Side-chain preferences at a nanobody interface with an SGNH/GDSL hydrolase

The target is an SGNH/GDSL hydrolase family protein from Solitalea, and the chain studied may be one domain of it. The site combines helical and loop surfaces, with aromatic and aliphatic side chains lying beside polar and acidic ones. The binder is a nanobody, numbered sequentially along its chain and not by an antibody convention. All structures and outcomes described here are computed, not measured in a laboratory.

Target sequence: MSQQKITYLALGDSYTIGEAVEETDRYPVQLASFLNSDGLNVANPKIIATTGWTTDELMAGIEKAQLSETFDFVTLLIGVNNQYRKRSTEAYRRDFRRLLRIANKFAGGNRKRVFVLSIPDWGATPFGKENRETITAAINRFNAVNNEECTRYGVSYTDITPSSYKVLDDLTYLASDQLHYSGKMYAEWAKLALPIIKERLK

Starting nanobody: QVQLVESGGGLVQAGGSLRLSCAASRSIFSSNVLGWYRQAPGKQRELVADITIGGSTNYADSVKGRFTIARDNAKNTAYLQMNSLKPEDTAVYYCNASPRYYRDLKLWGQGTQVTVSS

This is the structural model for those sequences.
């Protein structure tokens, strides 16, 4: 009796593709590894993510990939670049709703297999700290949209944003560019998402 | 935690040379575009030169042919060699680091004064 491979699609931006870190440090790769350590058989994640992508650029990247298959579960982490480019939360909400539907389609129409992670507060990083108050307030507004829409649509929402404040006391949570996060931080995000994903994959 | 430290400023006669140094932590140095800006009294801070991780350089028109930016990866230090100095080059010189995809974000050093006497 062979174990069936569990398929995983990860959608996002720099926090998903792992700007400035090795592939093994990416949070989707670490999440798959943790699931496998717990006895599941998760294939290497398919990742559609690029540093700098906003919601509309992620949607265009998904379209360009021309995926025809479904996956056993999907993660979505997006929105920091919409915030960085000072786009409105109203436009963001419309795009995020579309992305939830896209993620649900790739999860075979099973909303319990879609998992959203919140946006980290990059205002706590060395590059963000001079504007921390403004950045934090904006990130909170975008995450409020994420939380509201996940609740409305019935998909899992994992709040990883508190973990992003660990960089204030420990710079080993940052990647070498001092803006993005290290594999140490990505392990924490994966561990935060792990229990609900395990539960839903039973 | 100190990120960038400039040195090498001072007083020099017109036509002379100075070499500025910017020491950075290994992580900042290895992962960012490094640059030099300057600010004269009553003027805005302006780009002088920058250098990418891969070694590509960019110079302000006012310093082309006279200034050279370089990086020394073994010492985590960027250098600005300034030749044929003019009184107009008098300014506080600042080192900075910028992420590749977010170039408007900057970490700044404290600055080092360069004064060029006529």
């Amino acid at each position: 009796m062979s174990q069936q491979k569990i398929t995983y699609l990860a959608l996002g931006d720099s926090y998903t593709i792992g700007e400035a870190v090795e592939e093994t440090d990416r949070y989707p790769v670490q999440l798959a590894s943790f699931l496998n350590s717990d006895g599941l058989n998760v294939a290497n994640p398919k990742i559609i993510a690029t540093t700098g992508w906003t919601t509309d650029e992620l949607m265009a990247g998904i379209e360009k990939a021309q995926l025809s298959e479904t996956f056993d579960f999907v993660t979505l982490l997006i929105g920091v670049n919409n915030q960085y480019r000072k786009r409105s939360t109203e436009a963001y909400r419309r795009d995020f709703r579309r992305l939830l539907r896209i993620a649900n389609k790739f999860a075979g129409g099973n909303r319990k297999r879609v998992f959203v992670l919140s946006i980290p507060d990059w205002g706590a990083t060395p590059f963000g700290k001079e504007n921390r108050e403004t950045i934090t307030a904006a990130i909170n507004r975008f995450n409020a949209v994420n939380n509201e829409e996940c609740t409305r649509y019935g998909v899992s929402y994992t709040d990883i944003t508190p973990s992003s404040y660990k960089v204030l006391d420990d710079l080993t949570y940052l990647a070498s560019d001092q803006l993005h996060y290290s594999g140490k931080m990505y392990a924490e995000w994966a561990k935060l998402a792990l229990p609900i994903i395990k539960e839903r994959l039973k | 935690q100190v990120q960038l430290v400039e040195s090498g400023g001072g007083l020099v006669q017109a036509g002379g040379s100075l070499r500025l140094s910017c020491a950075a932590s290994r992580s900042i140095f290895s992962s960012n575009v490094l640059g030099w800006y300057r600010q004269a009294p009553g003027k805005q801070r302006e780009l002088v030169a920058d250098i990418t991780i891969g070694g590509s350089t960019n110079y302000a028109d006012s310093v082309k042919g006279r200034f050279t930016i370089a990086r020394d990866n073994a010492k985590n230090t960027a250098y600005l060699q300034m030749n044929s100095l003019k009184p107009e080059d008098t300014a506080v010189y600042y080192c900075n680091a910028s992420p590749r995809y977010y170039r408007d974000l900057k970490l700044w050093g404290q600055g080092t004064q360069v004064t060029v006497s006529s």

On the target, Asn81, Tyr84, Trp122, Pro126 and Phe127 lie in helices, while Glu19, Thr51 and the stretch from Ser176 to His180 lie in loops. The nanobody's CDR1 meets the beginning of that stretch, and its CDR3 covers the rest of the site. Each candidate adds a mutation to the incumbent, the best design so far, and is compared with it. Mutations always refer to the nanobody.

The series opens with Y102A in CDR3, where Tyr102 hydrogen-bonds to the target's Asn81 and rests against Tyr84, Leu179 and His180. The predicted consequence is that binding worsens sharply. The candidate cannot be placed on the target with confidence, probably because a methyl group replaces neither the ring's broad surface nor its hydroxyl.

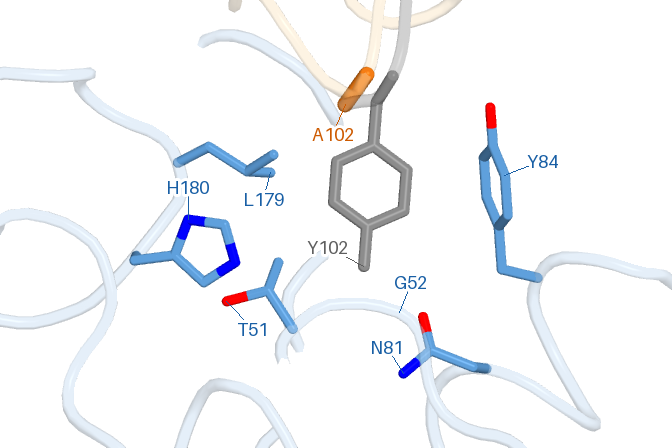
Y102A is laid onto the earlier pose near target Asn81, Tyr84, Leu179 and His180, with the old side chain gray, the new one orange and target residues blue. Here and below, any dashes link polar atoms that lie close in one sampled model; the discussion ignores those that don't recur across predictions.

S98N alters a CDR3 serine that only grazes the target's Phe127. Against the incumbent, this variant loses heavily on predicted affinity. No reliable pose emerges, and so slight an original contact does not explain the loss. The small serine may matter to the shape of the loop.

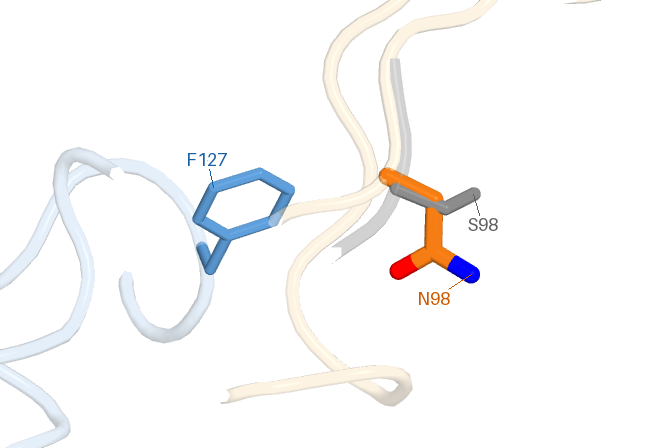
S98N is laid onto the earlier pose beside target Phe127.

S98R puts a long, positively charged side chain at the same position on the edge of Phe127. It seems from the prediction that this variant binds far less strongly than the incumbent. Its placement is again uncertain. Asparagine and arginine differ in charge but are both larger than serine, which suggests limited room.

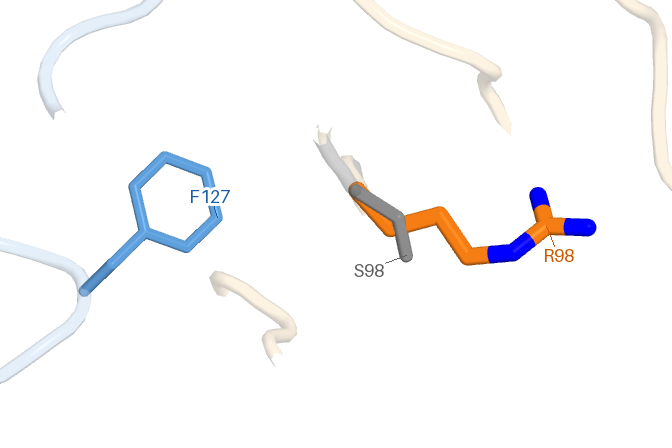
S98R is shown with target Phe127.

L105Y replaces a CDR3 leucine that nestles among the target's Tyr84, Trp122, Phe127 and Leu179. Here modelled binding worsens greatly, and there is no dependable pose. A longer, rigid side chain with a polar tip plausibly fits this hydrophobic cluster poorly.

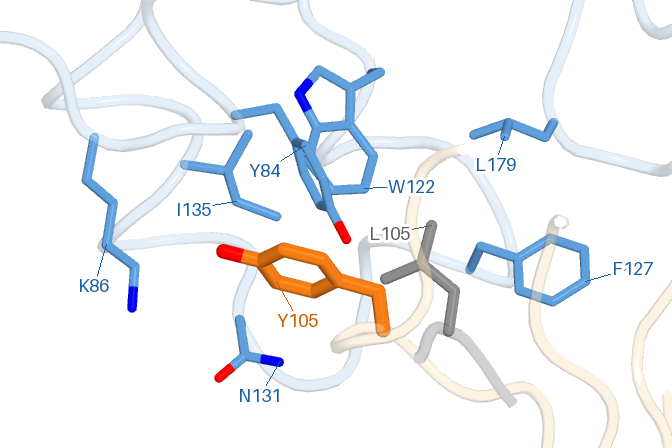
L105Y is shown with target residues including Tyr84, Trp122, Phe127 and Leu179.

L105A instead shortens the leucine within that cluster. The variant loses to the incumbent on predicted affinity by a wide margin, and its position is unresolved. Alanine probably leaves a gap, so the two substitutions together point to a space suited to leucine's size and shape.

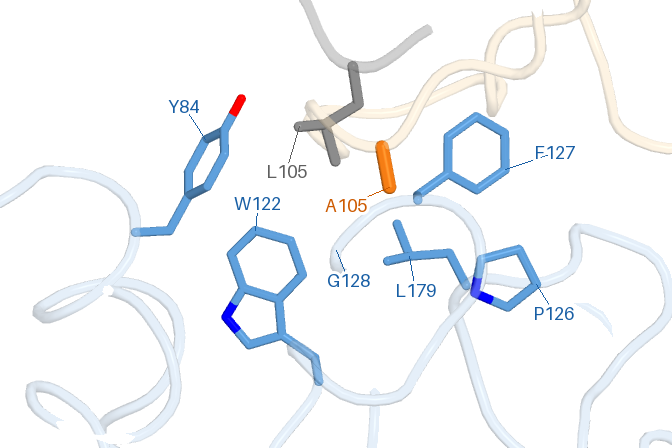
L105A is laid onto the earlier pose near target Tyr84, Trp122, Phe127 and Leu179.

Y102N exchanges the tyrosine that meets the target's Asn81, Tyr84, Leu179 and His180 for a small amide. This variant is expected to bind less strongly than the incumbent. The drop is milder than with alanine, although no trustworthy pose results. Asparagine can form hydrogen bonds, but likely lacks the reach and surface of the ring.

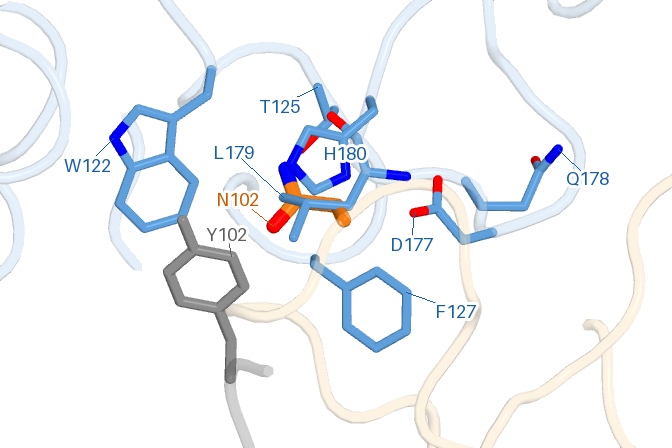
Y102N is laid onto the earlier pose with target residues including Trp122, Phe127, Leu179 and His180.

A97F enlarges an alanine at the base of CDR3 that just brushes the target's Phe127. In the prediction, binding improves. The new ring lies against Phe127 and Gln178, presumably filling space that alanine leaves empty. Elsewhere, nanobody Val2, Arg26 and Asn32 gain contact with target Gln178, Leu171 and Asp177, respectively, while nanobody Ser27 leaves target Ser176, so a wider adjustment may contribute. A97F is carried forward in the new incumbent.

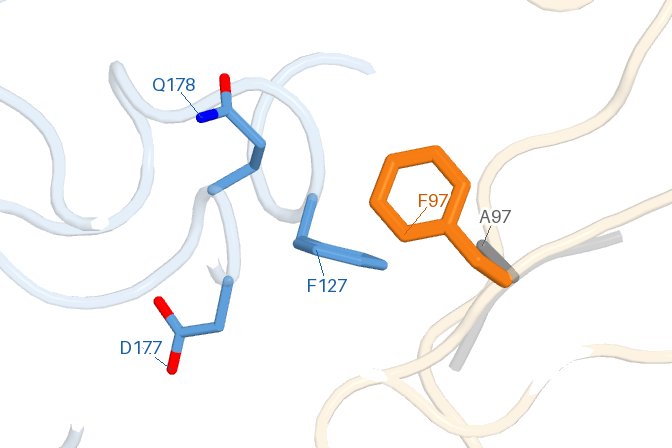
A97F is shown with target Phe127, Asp177 and Gln178.

K106W changes a CDR3 lysine that has only marginal contact with the target's Phe127. Against the incumbent, the variant loses badly on computed affinity. It has no credible pose, and the contacts offer no explanation. Proximity to Phe127 is evidently not enough to make an aromatic side chain useful.

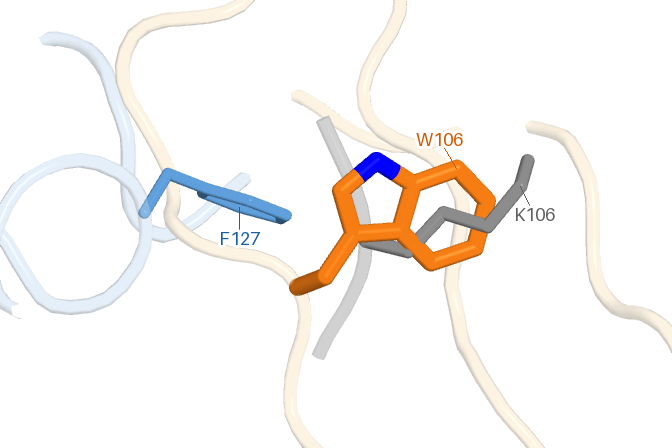
K106W is laid onto the earlier pose beside target Phe127.

S31L falls in CDR1, where Ser31 hydrogen-bonds to the target's Ser176 and touches both it and Asp177. The variant seems, as modelled, to bind about as strongly as the incumbent. Leucine gives up the hydrogen bond but keeps the packing and also reaches the target's Ala20, an exchange that may roughly balance. The incumbent retains serine.

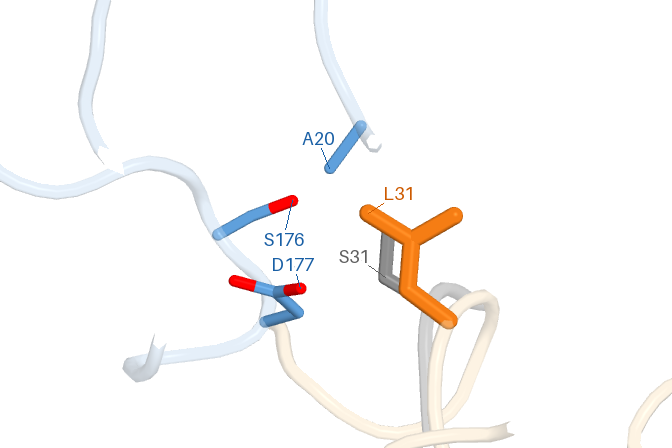
S31L is shown with target Ala20, Ser176 and Asp177.

L107V trims a CDR3 leucine lying against the target's Pro126 and Phe127. Predicted binding holds. Valine meets the same partners, suggesting that this patch accepts aliphatic side chains of somewhat different sizes. With no gain to carry forward, leucine stays.

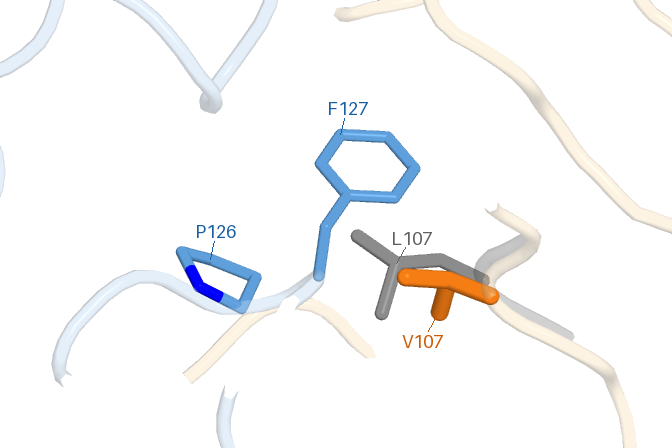
L107V is shown with target Pro126 and Phe127.

P99E replaces the CDR3 proline that sits against the target's Phe127 and Leu179. This variant loses to the incumbent by a large margin in predicted affinity and cannot be positioned reliably. Glutamate brings a charge to a nonpolar surface and removes proline's restraint on the backbone, either of which could be costly.

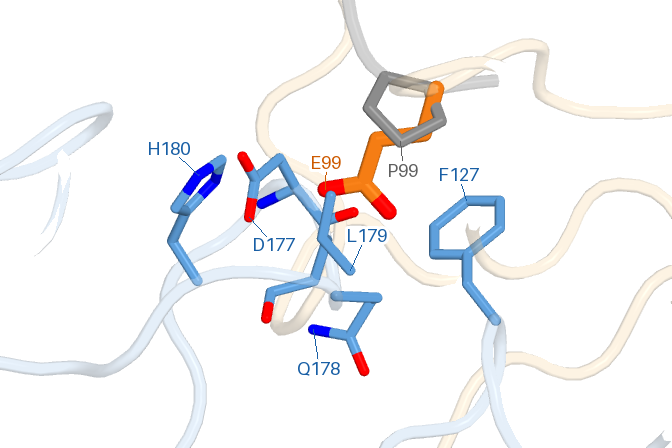
P99E is laid onto the earlier pose near target Phe127, Asp177 and Leu179.

Y101V substitutes a small, branched side chain for the CDR3 tyrosine that contacts the target's Glu19 and Thr51. The prediction is that the variant binds more strongly than the incumbent. Valine keeps the contact with Thr51 and drops that with Glu19, while nanobody Asn32 gains a hydrogen bond to the backbone of target Asp177. The smaller residue may let the loops settle more comfortably, though the contacts do not establish this. Y101V joins A97F in the incumbent.

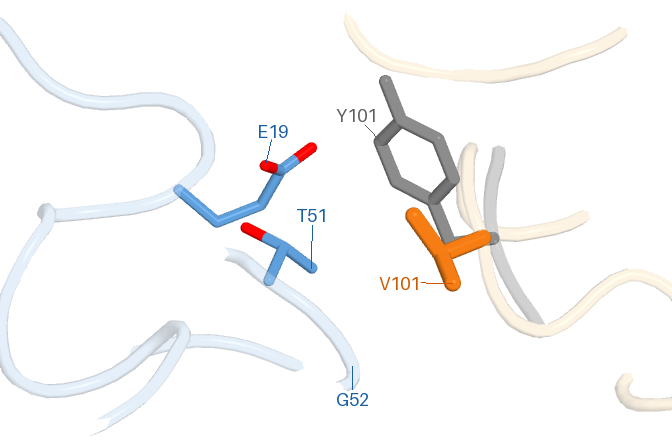
Y101V is shown with target Glu19, Thr51 and Gly52.

P99L offers a hydrophobic replacement for the proline against the target's Phe127 and Leu179. Computed binding worsens considerably. Leucine keeps those partners and adds Asp177, and nanobody Leu107 reaches target Gln178, but nanobody Ser31 loses its hydrogen bond and packing at Ser176 and Asp177. Since charged and nonpolar replacements both fare poorly, proline's compact shape and backbone constraint are probably what count.

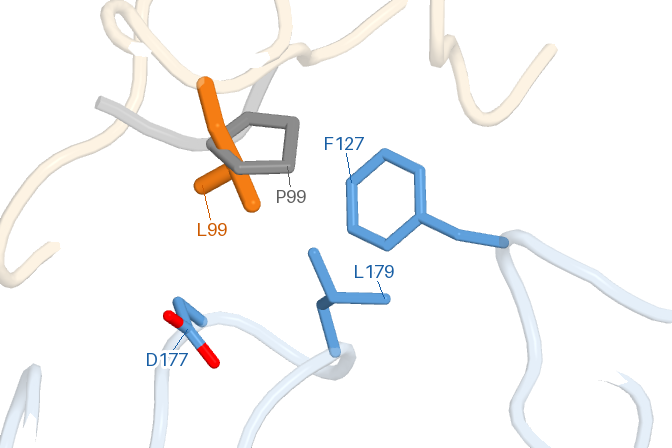
P99L is shown with target Phe127, Asp177 and Leu179.

N32T alters the CDR1 asparagine that rests on the target's Asp177 and hydrogen-bonds to its backbone. Against the incumbent, the variant wins on predicted affinity. Threonine still touches Asp177 but lacks the hydrogen bond, so the contacts alone do not account for the gain. A compact, branched side chain may simply fit better. N32T is added to the incumbent.

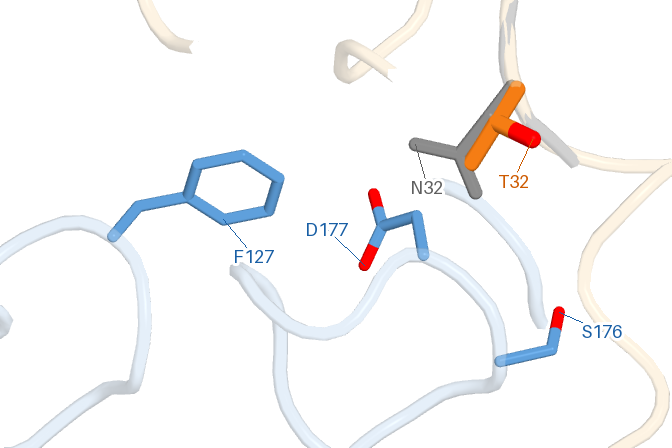
N32T is shown with target Phe127, Ser176 and Asp177.

Y102R places arginine where tyrosine bonds to the target's Asn81 and packs with Tyr84, Leu179 and His180. This variant is expected to bind much less strongly than the incumbent. Arginine preserves the hydrogen bond and the contacts with Tyr84 and Leu179, but misses His180, and nanobody Gln1 loses touch with target Pro126. The bond to Asn81 thus appears insufficient without a neutral aromatic ring behind it.

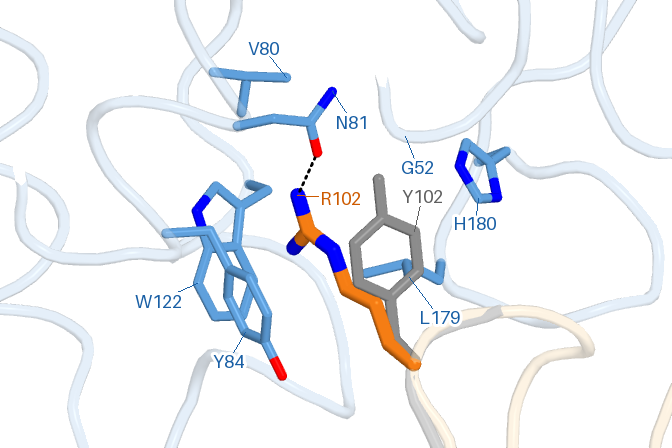
Y102R is shown with target residues including Asn81, Tyr84, Leu179 and His180.

Y102K puts a flexible chain ending in an amine in place of that tyrosine and its contacts with Asn81, Tyr84, Leu179 and His180. Modelled binding worsens steeply, and no convincing pose is found. Like alanine, asparagine and arginine, lysine probably cannot combine flat aromatic packing with a well-placed polar tip.

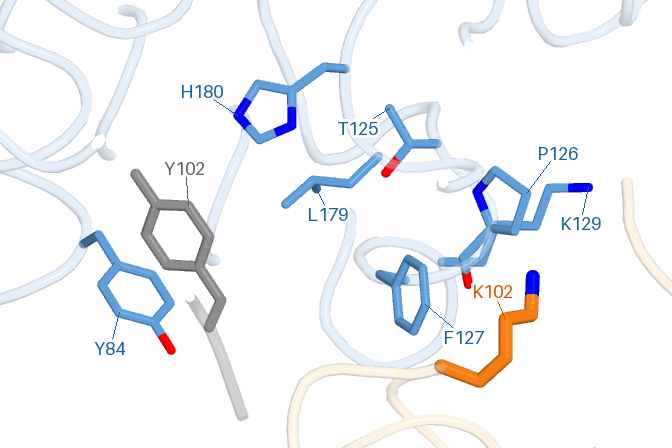
Y102K is laid onto the earlier pose with target residues including Tyr84, Phe127, Leu179 and His180.

The best design overall carries A97F, Y101V and N32T. It is predicted to bind far better than the starting nanobody, and its interface is modelled with confidence.

Final nanobody: QVQLVESGGGLVQAGGSLRLSCAASRSIFSSTVLGWYRQAPGKQRELVADITIGGSTNYADSVKGRFTIARDNAKNTAYLQMNSLKPEDTAVYYCNFSPRVYRDLKLWGQGTQVTVSS

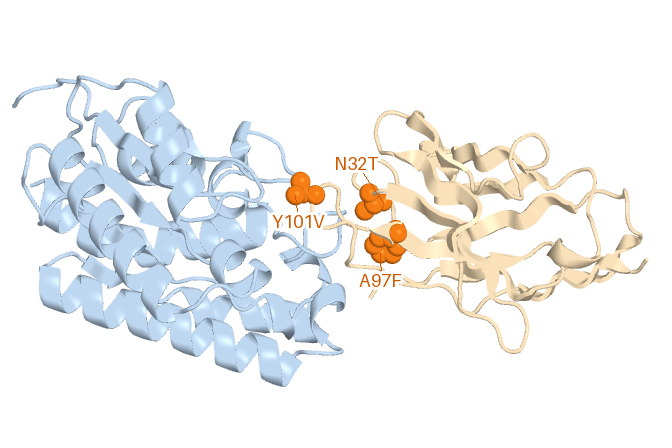
The final complex is shown with the target pale blue, the nanobody pale orange and the side chains that differ from the start as orange spheres.

The predictions favor an interface carried by CDR3. Its core is tyrosine at position 102, bonding to target Asn81 and packing against Tyr84, Leu179 and His180; leucine at 105, fitted into the hydrophobic cluster around target Trp122; and proline at 99, against target Phe127 and Leu179. Phenylalanine at 97 extends this packing to target Gln178. Around the core, compact branched residues are preferred, with valine at 101 beside target Thr51 and threonine at 32 beside target Asp177. Position 31 accepts serine or leucine, and position 107 leucine or valine. In the final model, nanobody Arg100 forms a salt bridge with target Glu19 and nanobody Asp104 hydrogen-bonds to target Tyr84, although neither is tested by mutation.

The predictions argue against small or positively charged replacements for Tyr102, resizing Leu105 and replacing Pro99. They also disfavor enlarging Ser98 or placing tryptophan at 106, even though those positions scarcely meet the target. What this site appears to reward is a close fit of side-chain shape, more than added bulk or any single hydrogen bond.